Q: The target is a DUF177 domain-containing protein from Verrucomicrobiae: MDVFLSEIPEEGLHLEGEFPPAIFELATEDPIRPAGPVHYEATIFAFEEVITVHGRLSGPFELQCGACLEYFPYEADFPHWSSELDREPDQESFDLETLVREDFLLNLPSHPRCDEYVEGRVCPKADLVEEFSDEADAPDPDSPRPNVWGALDEWKQ

The starting binder is a nanobody: DVQLVESGGGLVHPGGSLRLSCAASGRTDDIYAMGWFRQAPGKDREFVAAIRRTIGRKYYADSVQGRFTISRDNDKNSVYLQMNSLKPEDTAVYYCAASVSIFGAGSAEDYDYWGRGTQVTVSS

Here is the predicted structure of the unmutated complex.
Amino acid sequence: MDVFLSEIPEEGLHLEGEFPPAIFELATEDPIRPAGPVHYEATIFAFEEVITVHGRLSGPFELQCGACLEYFPYEADFPHWSSELDREPDQESFDLETLVREDFLLNLPSHPRCDEYVEGRVCPKADLVEEFSDEADAPDPDSPRPNVWGALDEWKQ
Amino acid sequence: DVQLVESGGGLVHPGGSLRLSCAASGRTDDIYAMGWFRQAPGKDREFVAAIRRTIGRKYYADSVQGRFTISRDNDKNSVYLQMNSLKPEDTAVYYCAASVSIFGAGSAEDYDYWGRGTQVTVSS
């Protein structure tokens, strides 16, 4: 959805709407799964060298737990959404859909834990930490190091 | 792959200004973000600023917000860091970095390619 800079009044342009989950262009194996339409409220200002966007982003997702790798529901809500875009000298427009997509992906937790977001959830890997290769009962220098620990990059093998 | 070349570092008095440049070459079509990190002696590398290539979305560390400005020139595959009101605490090696991932933006682990760095020294 193109927003033309010449159509932004000095007092700002207010837009509100929804985008379908397909805007994220994500595969089923990705750590983030959109679970429905996403909602945006945007107030947009165009200045000489910058475009500013302020408002709210919300929508349903499923996120992969960084420890146990199971997907859990996550209701994204960013009521203080704020973006600053570099404005090129001859720029005519910007793509609001691309901005909304990228700012959702930026603001979603990068290493979420299911037991932090789902009431009553006990994560089966709650005692594992990225740097530990063993249980925390006692120091054990002979324990093997896990290569399978749950940072998204470590699980992308 | 991708090569990043920084320039514009130097010695400046407190309150002065410098402009850093970083040019990307090689396989640049895969780059989603470019940015700047810095490392002072004996300290961890810290995020300074980044910009998304597609729509120019900017990010700043709190310590530089309002003093530093990141910008881009997609035709030259370049990013720039205008550093104003420089303080002695800004003294560091400044590294250009590039990410091929659409996830994350403020952590060094999110960046795949790194320049060799350029020294910035702020001294009276």
């Amino acid at each position: 959805m193109d927003v033309f800079l010449s159509e932004i009044p000095e007092e700002g342009l207010h837009l509100e709407g929804e985008f379908p989950p397909a805007i994220f262009e994500l595969a089923t194996e990705d750590p983030i799964r959109p679970a429905g339409p996403v909602h945006y409220e945007a107030t947009i200002f165009a200045f000489e060298e910058v475009i500013t966007v302020h408002g709210r982003l919300s929508g349903p997702f499923e996120l992969q737990c960084g420890a146990c790798l199971e997907y859990f529901p996550y209701e994204a809500d960013f009521p203080h959404w704020s973006s600053e875009l570099d404005r090129e000298p001859d720029q005519e427009s910007f793509d609001l859909e691309t901005l909304v997509r990228e700012d959702f992906l930026l603001n979603l937790p990068s290493h979420p834990r299911c037991d932090e977001y789902v009431e009553g959830r006990v994560c089966p890997k709650a005692d594992l930490v990225e740097e530990f290769s063993d249980e925390a009962d006692a120091p054990d220098p002979d324990s093997p190091r896990p290569n399978v620990w749950g940072a998204l990059d470590e699980w992308k093998q | 792959d991708v090569q990043l070349v920084e320039s514009g570092g130097g010695l400046v008095h407190p309150g002065g200004s410098l402009r850093l440049s970083c040019a990307a070459s090689g396989r640049t079509d895969d780059i989603y973000a470019m940015g700047w990190f810095r490392q002072a002696p004996g300290k961890d590398r810290e995020f300074v600023a980044a910009i998304r290539r597609t729509i120019g979305r900017k990010y700043y560390a709190d310590s530089v917000q309002g003093r530093f400005t990141i910008s881009r020139d997609n035709d030259k595959n370049s990013v720039y860091l205008q550093m104003n009101s420089l303080k002695p605490e800004d003294t560091a090696v400044y590294y250009c970095a590039a990410s091929v991932s659409i996830f994350g933006a403020g952590s060094a682990e999110d960046y795949d390619y790194w320049g060799r760095g350029t020294q910035v020294t702020v001294s009276s």

How does it sit?

A: All structures and outcomes here are computed, not measured. Residues are numbered sequentially along each chain. The binder's CDR2 lies against a target strand, with Gly56 and Lys58 forming backbone hydrogen bonds to target Asp86 and Glu84. The binder's Arg57 and framework Arg72 form salt bridges to target Asp103 and Glu88, while its CDR3 rests on helical target Leu105.

Q: The first trial is Gly56Leu/Arg57Gln. Gly56 bonds to target Asp86, and Arg57 contacts target Ser82, Ser83, Leu85 and Asp103. What happens?

A: Predicted binding is greatly reduced, with no reliable placement on the target. Leucine may crowd the paired backbones, and glutamine cannot form a salt bridge. Either could be responsible.

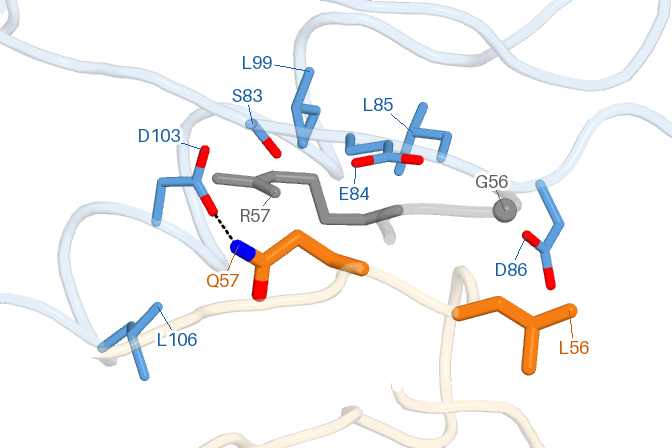
Gly56Leu/Arg57Gln near target Leu85, Asp86 and Asp103, with old side chains gray, new ones orange and target residues blue. Here and below, any dashes link polar atoms that lie close in one sampled model; a bond that most other predictions lack is treated as absent in the text.

Q: What about Arg57Tyr/Lys58Tyr/Gly104Phe? Arg57 and Lys58 pair with target Asp103 and Asp86, and CDR3's Gly104 grazes target Leu106.

A: This is a far poorer predicted binder, without a dependable pose. Replacing positive charges with aromatic rings probably suits this acidic surface badly.

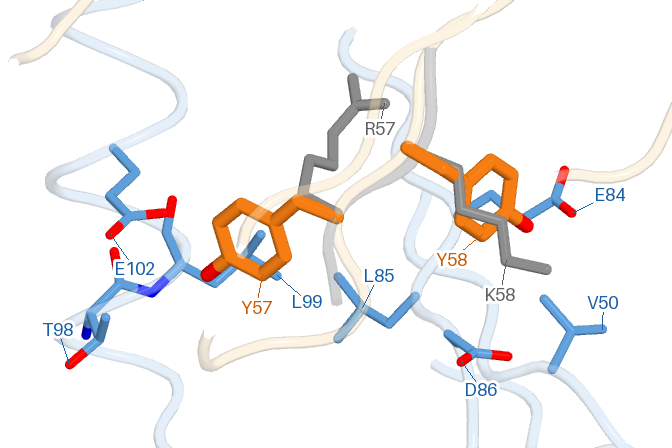
Arg57Tyr and Lys58Tyr near target Glu84, Leu85 and Asp86.

Q: And Ile55Met/Gly104Met/Ala105Lys? In CDR2, Ile55 nestles against target Leu85, Thr98 and Leu99, while the other two brush target Leu106.

A: The modelled interaction gets much weaker, and the binder's position becomes uncertain. Flexible methionine may fit less snugly than isoleucine, or the larger CDR3 side chains may lack room.

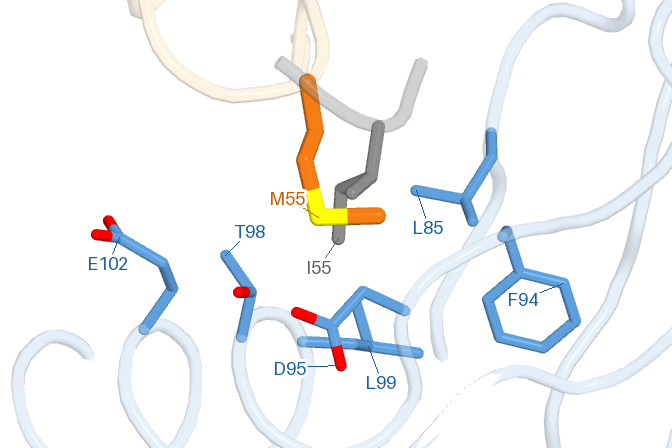
Ile55Met near target Leu85, Thr98 and Leu99.

Q: Lys58Asn/Ile102Thr alters the lysine lying over target Glu84 and Asp86, and the CDR3 isoleucine touching target Leu105. How does it fare?

A: It is predicted to be very harmful, leaving no trustworthy pose. Losing both a salt bridge and some hydrophobic surface could explain that.

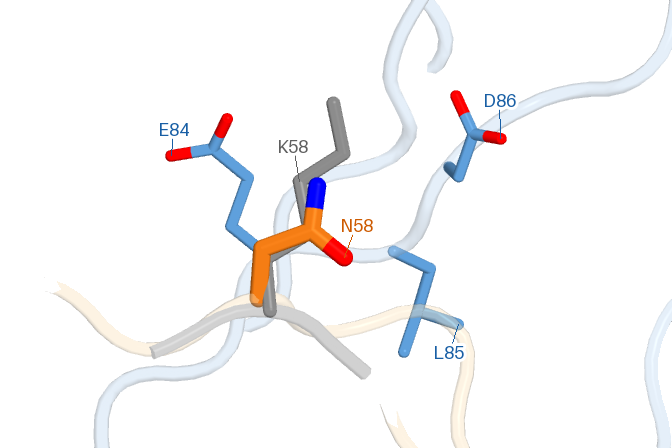
Lys58Asn beside target Glu84, Leu85 and Asp86.

Q: Lys58Arg/Ile102Leu/Ala105Gln changes the same two residues, plus the alanine near target Leu106. What results?

A: Predicted binding is improved, making this the best design so far. Arg58 forms salt bridges with both target Glu84 and Asp86, Leu102 meets target Glu102 as well as Leu105, and Gln105 stays peripheral. The pose shifts, bringing the binder's Tyr32 and Arg52 against target Glu102. Arginine's broad charged tip plausibly spans neighbouring acids better than lysine's, though no mutation can be credited separately.

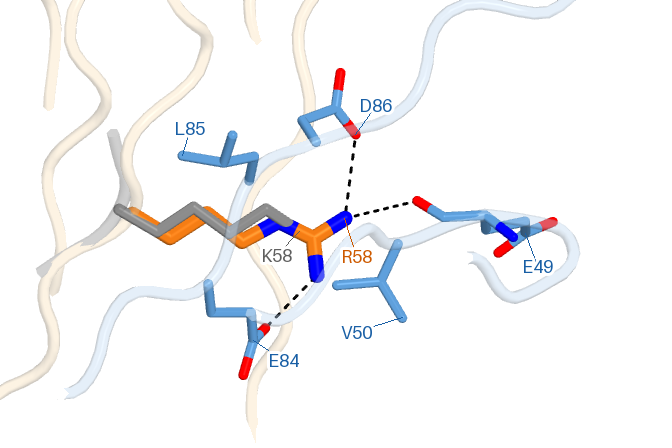
Lys58Arg near target Glu84 and Asp86.

Q: On that design, what does Thr54Arg/Arg57Val/Arg58Ile do? CDR2's Thr54 hydrogen-bonds to target Glu102, and the arginines pair with target Asp103, Glu84 and Asp86.

A: Predicted binding falls sharply, and no convincing pose emerges. Valine and isoleucine cannot pair with acids, and a new arginine at 54 apparently does not compensate.

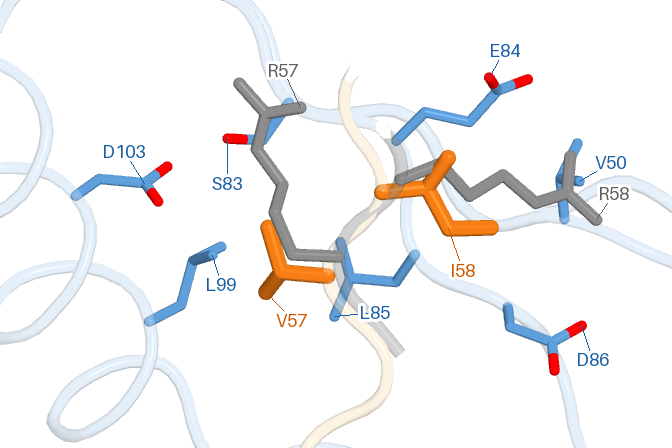
Arg57Val and Arg58Ile near target Glu84, Asp86 and Asp103.

Q: Thr54Asn/Ile55Met keeps those arginines, changing the residues that touch target Glu102 and Leu99. What is the outcome?

A: It is a much poorer predicted binder that cannot be placed reliably. Both mutations remove a branch near the backbone, so shape may matter here, but methionine has not been tried alone.

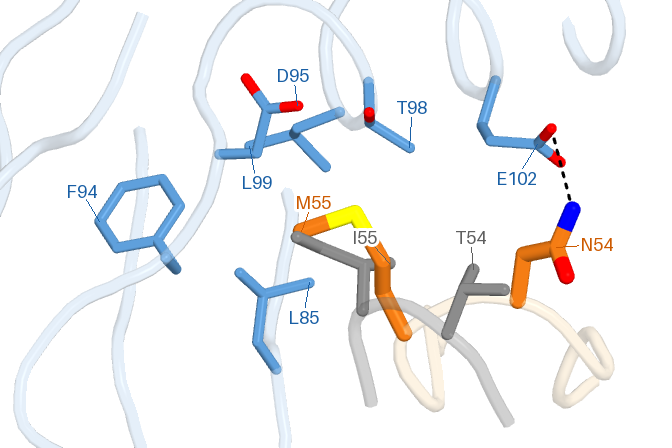
Thr54Asn/Ile55Met near target Leu99 and Glu102.

Q: In Ala33Leu/Gln105Asn, CDR1's Ala33 has no steady contact, and Gln105 only skims target Leu106. What follows?

A: The modelled interaction gets weaker. In a shifted pose, Leu33 leans on target Trp149 and Asn105's backbone hydrogen-bonds to it. These added contacts do not explain the decline.

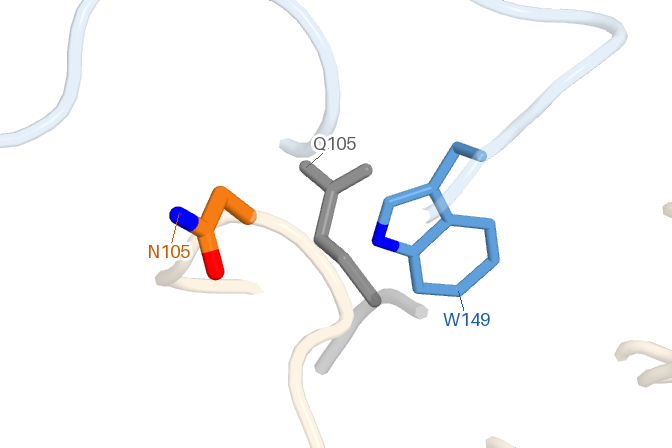
Gln105Asn beside target Trp149.

Q: What of Arg58Val/Tyr59Val/Glu109Ile? Arg58 bridges target Glu84 and Asp86, neighbouring Tyr59 lightly touches target Asp103 and Leu106, and CDR3's Glu109 has no regular partner.

A: Predicted binding is reduced. Val58 keeps the backbone bond to target Glu84 but loses the salt bridges, while Val59 and Ile109 make only glancing contacts. The pose shifts, and the binder's Tyr32 leaves target Glu102. Backbone pairing can thus survive without the charge at 58, although that charge probably helps.

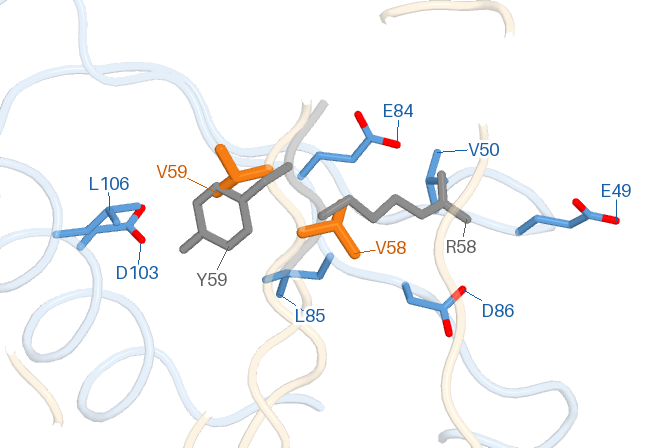
Arg58Val and Tyr59Val near target Glu84, Asp86 and Leu106.

Q: Next is Tyr32Trp/Arg57Tyr/Phe103Val. CDR1's Tyr32 hydrogen-bonds to target Glu102, Arg57 links the target strand to target Asp103, and Phe103 grazes target Leu105. How does it compare?

A: It is predicted to be strongly harmful, with the pose unresolved. Losing Arg57 again is a likely cause, though the other mutations may contribute.

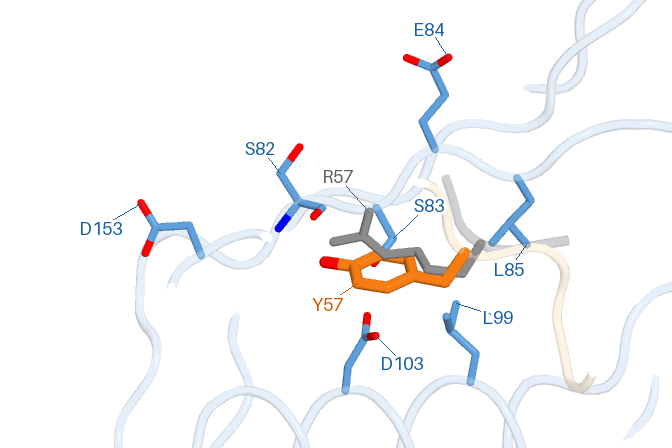
Arg57Tyr near target Ser83, Leu85 and Asp103.

Q: And Arg52Lys/Gln105Asn? CDR2's Arg52 forms salt bridges with target Glu102 and Asp103 and touches target Leu106, which Gln105 brushes.

A: The modelled interaction gets far weaker and has no dependable geometry. Asn105 appeared earlier with a defined pose, so suspicion falls on Lys52, which keeps the charge but lacks arginine's reach and spread of hydrogen-bond donors.

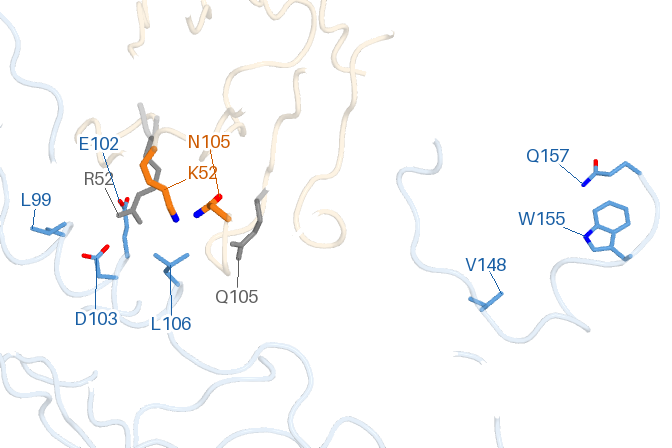
Arg52Lys/Gln105Asn near target Glu102, Asp103 and Leu106.

Q: Ile51Asn/Phe103Met changes a CDR2 residue resting against target Asp86 and the ring at the edge of target Leu105. What happens?

A: Predicted binding is severely reduced, and the placement is uncertain. Isoleucine at 51 usually helps support a nanobody's CDR2, so polar asparagine may unsettle that loop. Methionine's share is unknown.

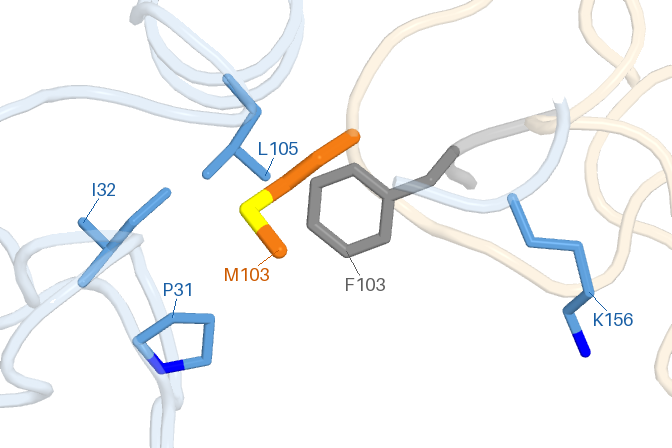
Phe103Met near target Pro31, Ile32 and Leu105.

Q: Phe103Ile/Ser107Gly replaces that same ring, along with a CDR3 serine that has no steady contact. How does it do?

A: It is a better predicted binder and becomes the best design so far. The pose shifts, with Ile103 just brushing target Leu106 and Gly107 making no lasting contact. The mutated residues' contacts do not explain the gain, though CDR3 may settle more comfortably.

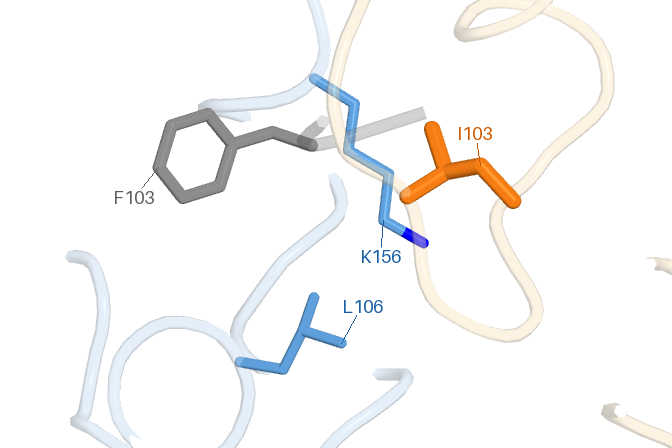
Phe103Ile near target Leu106 and Lys156.

Q: From there, what does Arg57Lys/Arg58Lys do? Arg57 keeps its original partners, and Arg58 now reaches target Glu49 and Val50 besides Glu84 and Asp86.

A: Predicted binding drops steeply, with no credible pose. Both charges remain, so arginine's shape and hydrogen bonding seem to matter too.

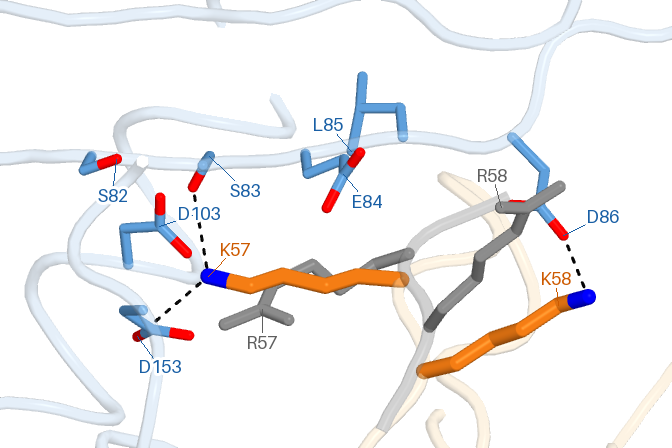
Arg57Lys/Arg58Lys near target Ser83, Glu84, Asp86 and Asp103.

Q: Ile55Leu/Arg58Lys spares Arg57, changing Arg58 and the isoleucine against target Thr98 and Leu99. What then?

A: This too is a far poorer predicted binder, with no settled position. Lys58 was workable in the starting design, so either leucine fits badly at 55 or the shifted interface depends more on Arg58.

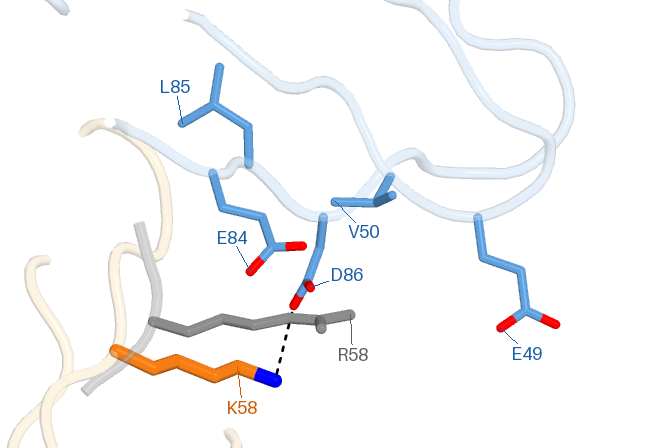
Arg58Lys near target Glu49, Glu84 and Asp86.

Q: In Arg52His/Leu102Ile/Gly106Arg, Arg52 pairs with target Glu102 and Asp103, Leu102 lies against target Glu102 and Leu106, and CDR3's Gly106 has no steady partner. What is the result?

A: The combination is predicted to be very harmful, and the binder cannot be positioned with confidence. Shorter, mostly neutral histidine is unlikely to maintain Arg52's salt bridges, but the CDR3 mutations could also matter.

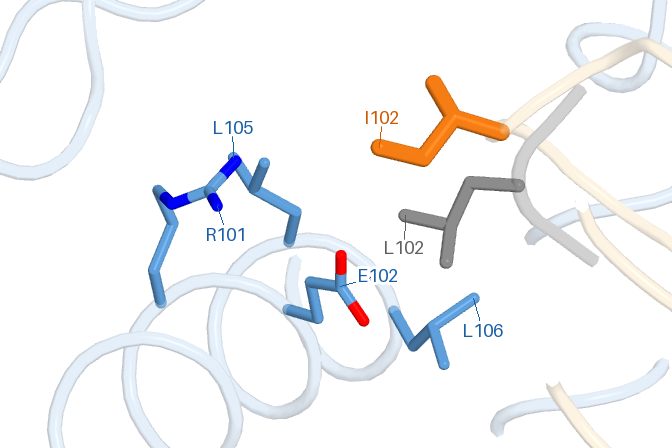
Leu102Ile near target Glu102, Leu105 and Leu106.

Q: And Ile103Val/Asp110Glu, both in CDR3? Ile103 skims target Leu106, and Asp110 has no consistent contact.

A: The modelled interaction gets stronger, so both mutations are kept. Val103 still skims target Leu106, and Glu110 just reaches target Pro146 and Asn147. As the pose shifts, the binder's Ile55 gains target Phe94, while its Tyr32 loses the hydrogen bond to target Glu102 and its Tyr59 loses its packing against target Leu106. Better seating of Ile55 may explain the gain. Valine at 103 was also in a much poorer predicted binder, which suggests that the Tyr32 or Arg57 mutation caused that loss.

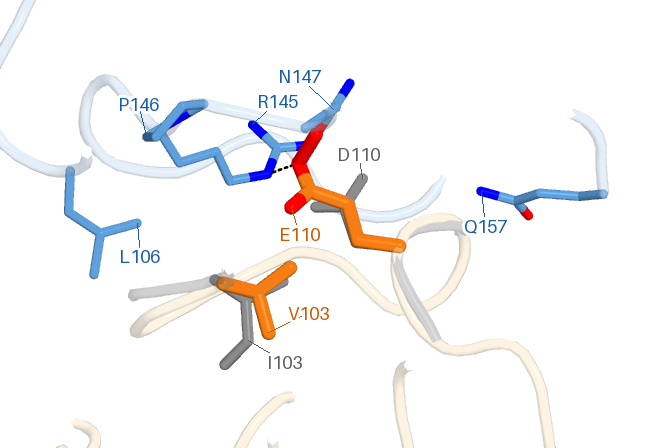
Ile103Val/Asp110Glu near target Leu106, Pro146 and Asn147.

Q: Which design is best overall?

A: That last one, a far better predicted binder than the start, with a confidently modelled interface. It carries Lys58Arg/Ile102Leu/Phe103Val/Ala105Gln/Ser107Gly/Asp110Glu.

Its sequence is: DVQLVESGGGLVHPGGSLRLSCAASGRTDDIYAMGWFRQAPGKDREFVAAIRRTIGRRYYADSVQGRFTISRDNDKNSVYLQMNSLKPEDTAVYYCAASVSLVGQGGAEEYDYWGRGTQVTVSS

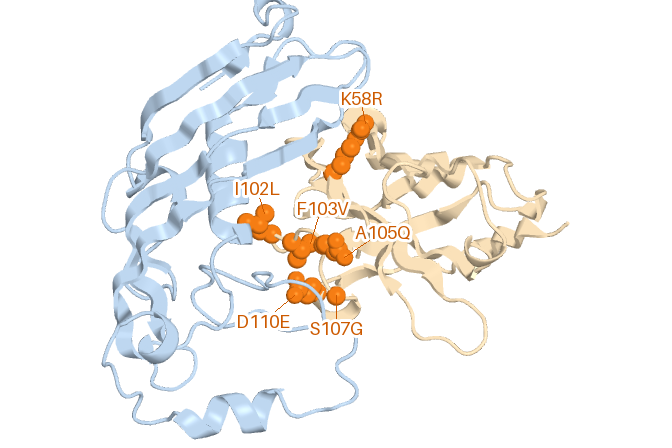
The final complex, with the target pale blue, the binder pale orange and side chains that differ from the start as orange spheres.

Q: What does this target want from a binder?

A: The predictions favor a CDR2 that pairs its backbone with the target strand through Gly56 and Arg58, amid arginines that meet the target's acids. The binder's Arg52 pairs with target Glu102, Arg57 with target Asp103, Arg58 with target Glu84 and Asp86, and Arg72 with target Asp86 and Glu88.

They also favor well-fitted aliphatic side chains: the binder's Ile55 against target Leu85, Phe94 and Leu99, its Leu102 against the helix bearing target Leu105 and Leu106, and its Ile51 beside target Asp86. Binder position 103 is peripheral and does not seem to need an aromatic ring.

The predictions argue against replacing the CDR2 arginines, even with lysine, swapping either CDR2 isoleucine, or adding bulk at binder positions 56 and 104. Because the mutations always came in groups, these preferences are inferences from patterns across the trials.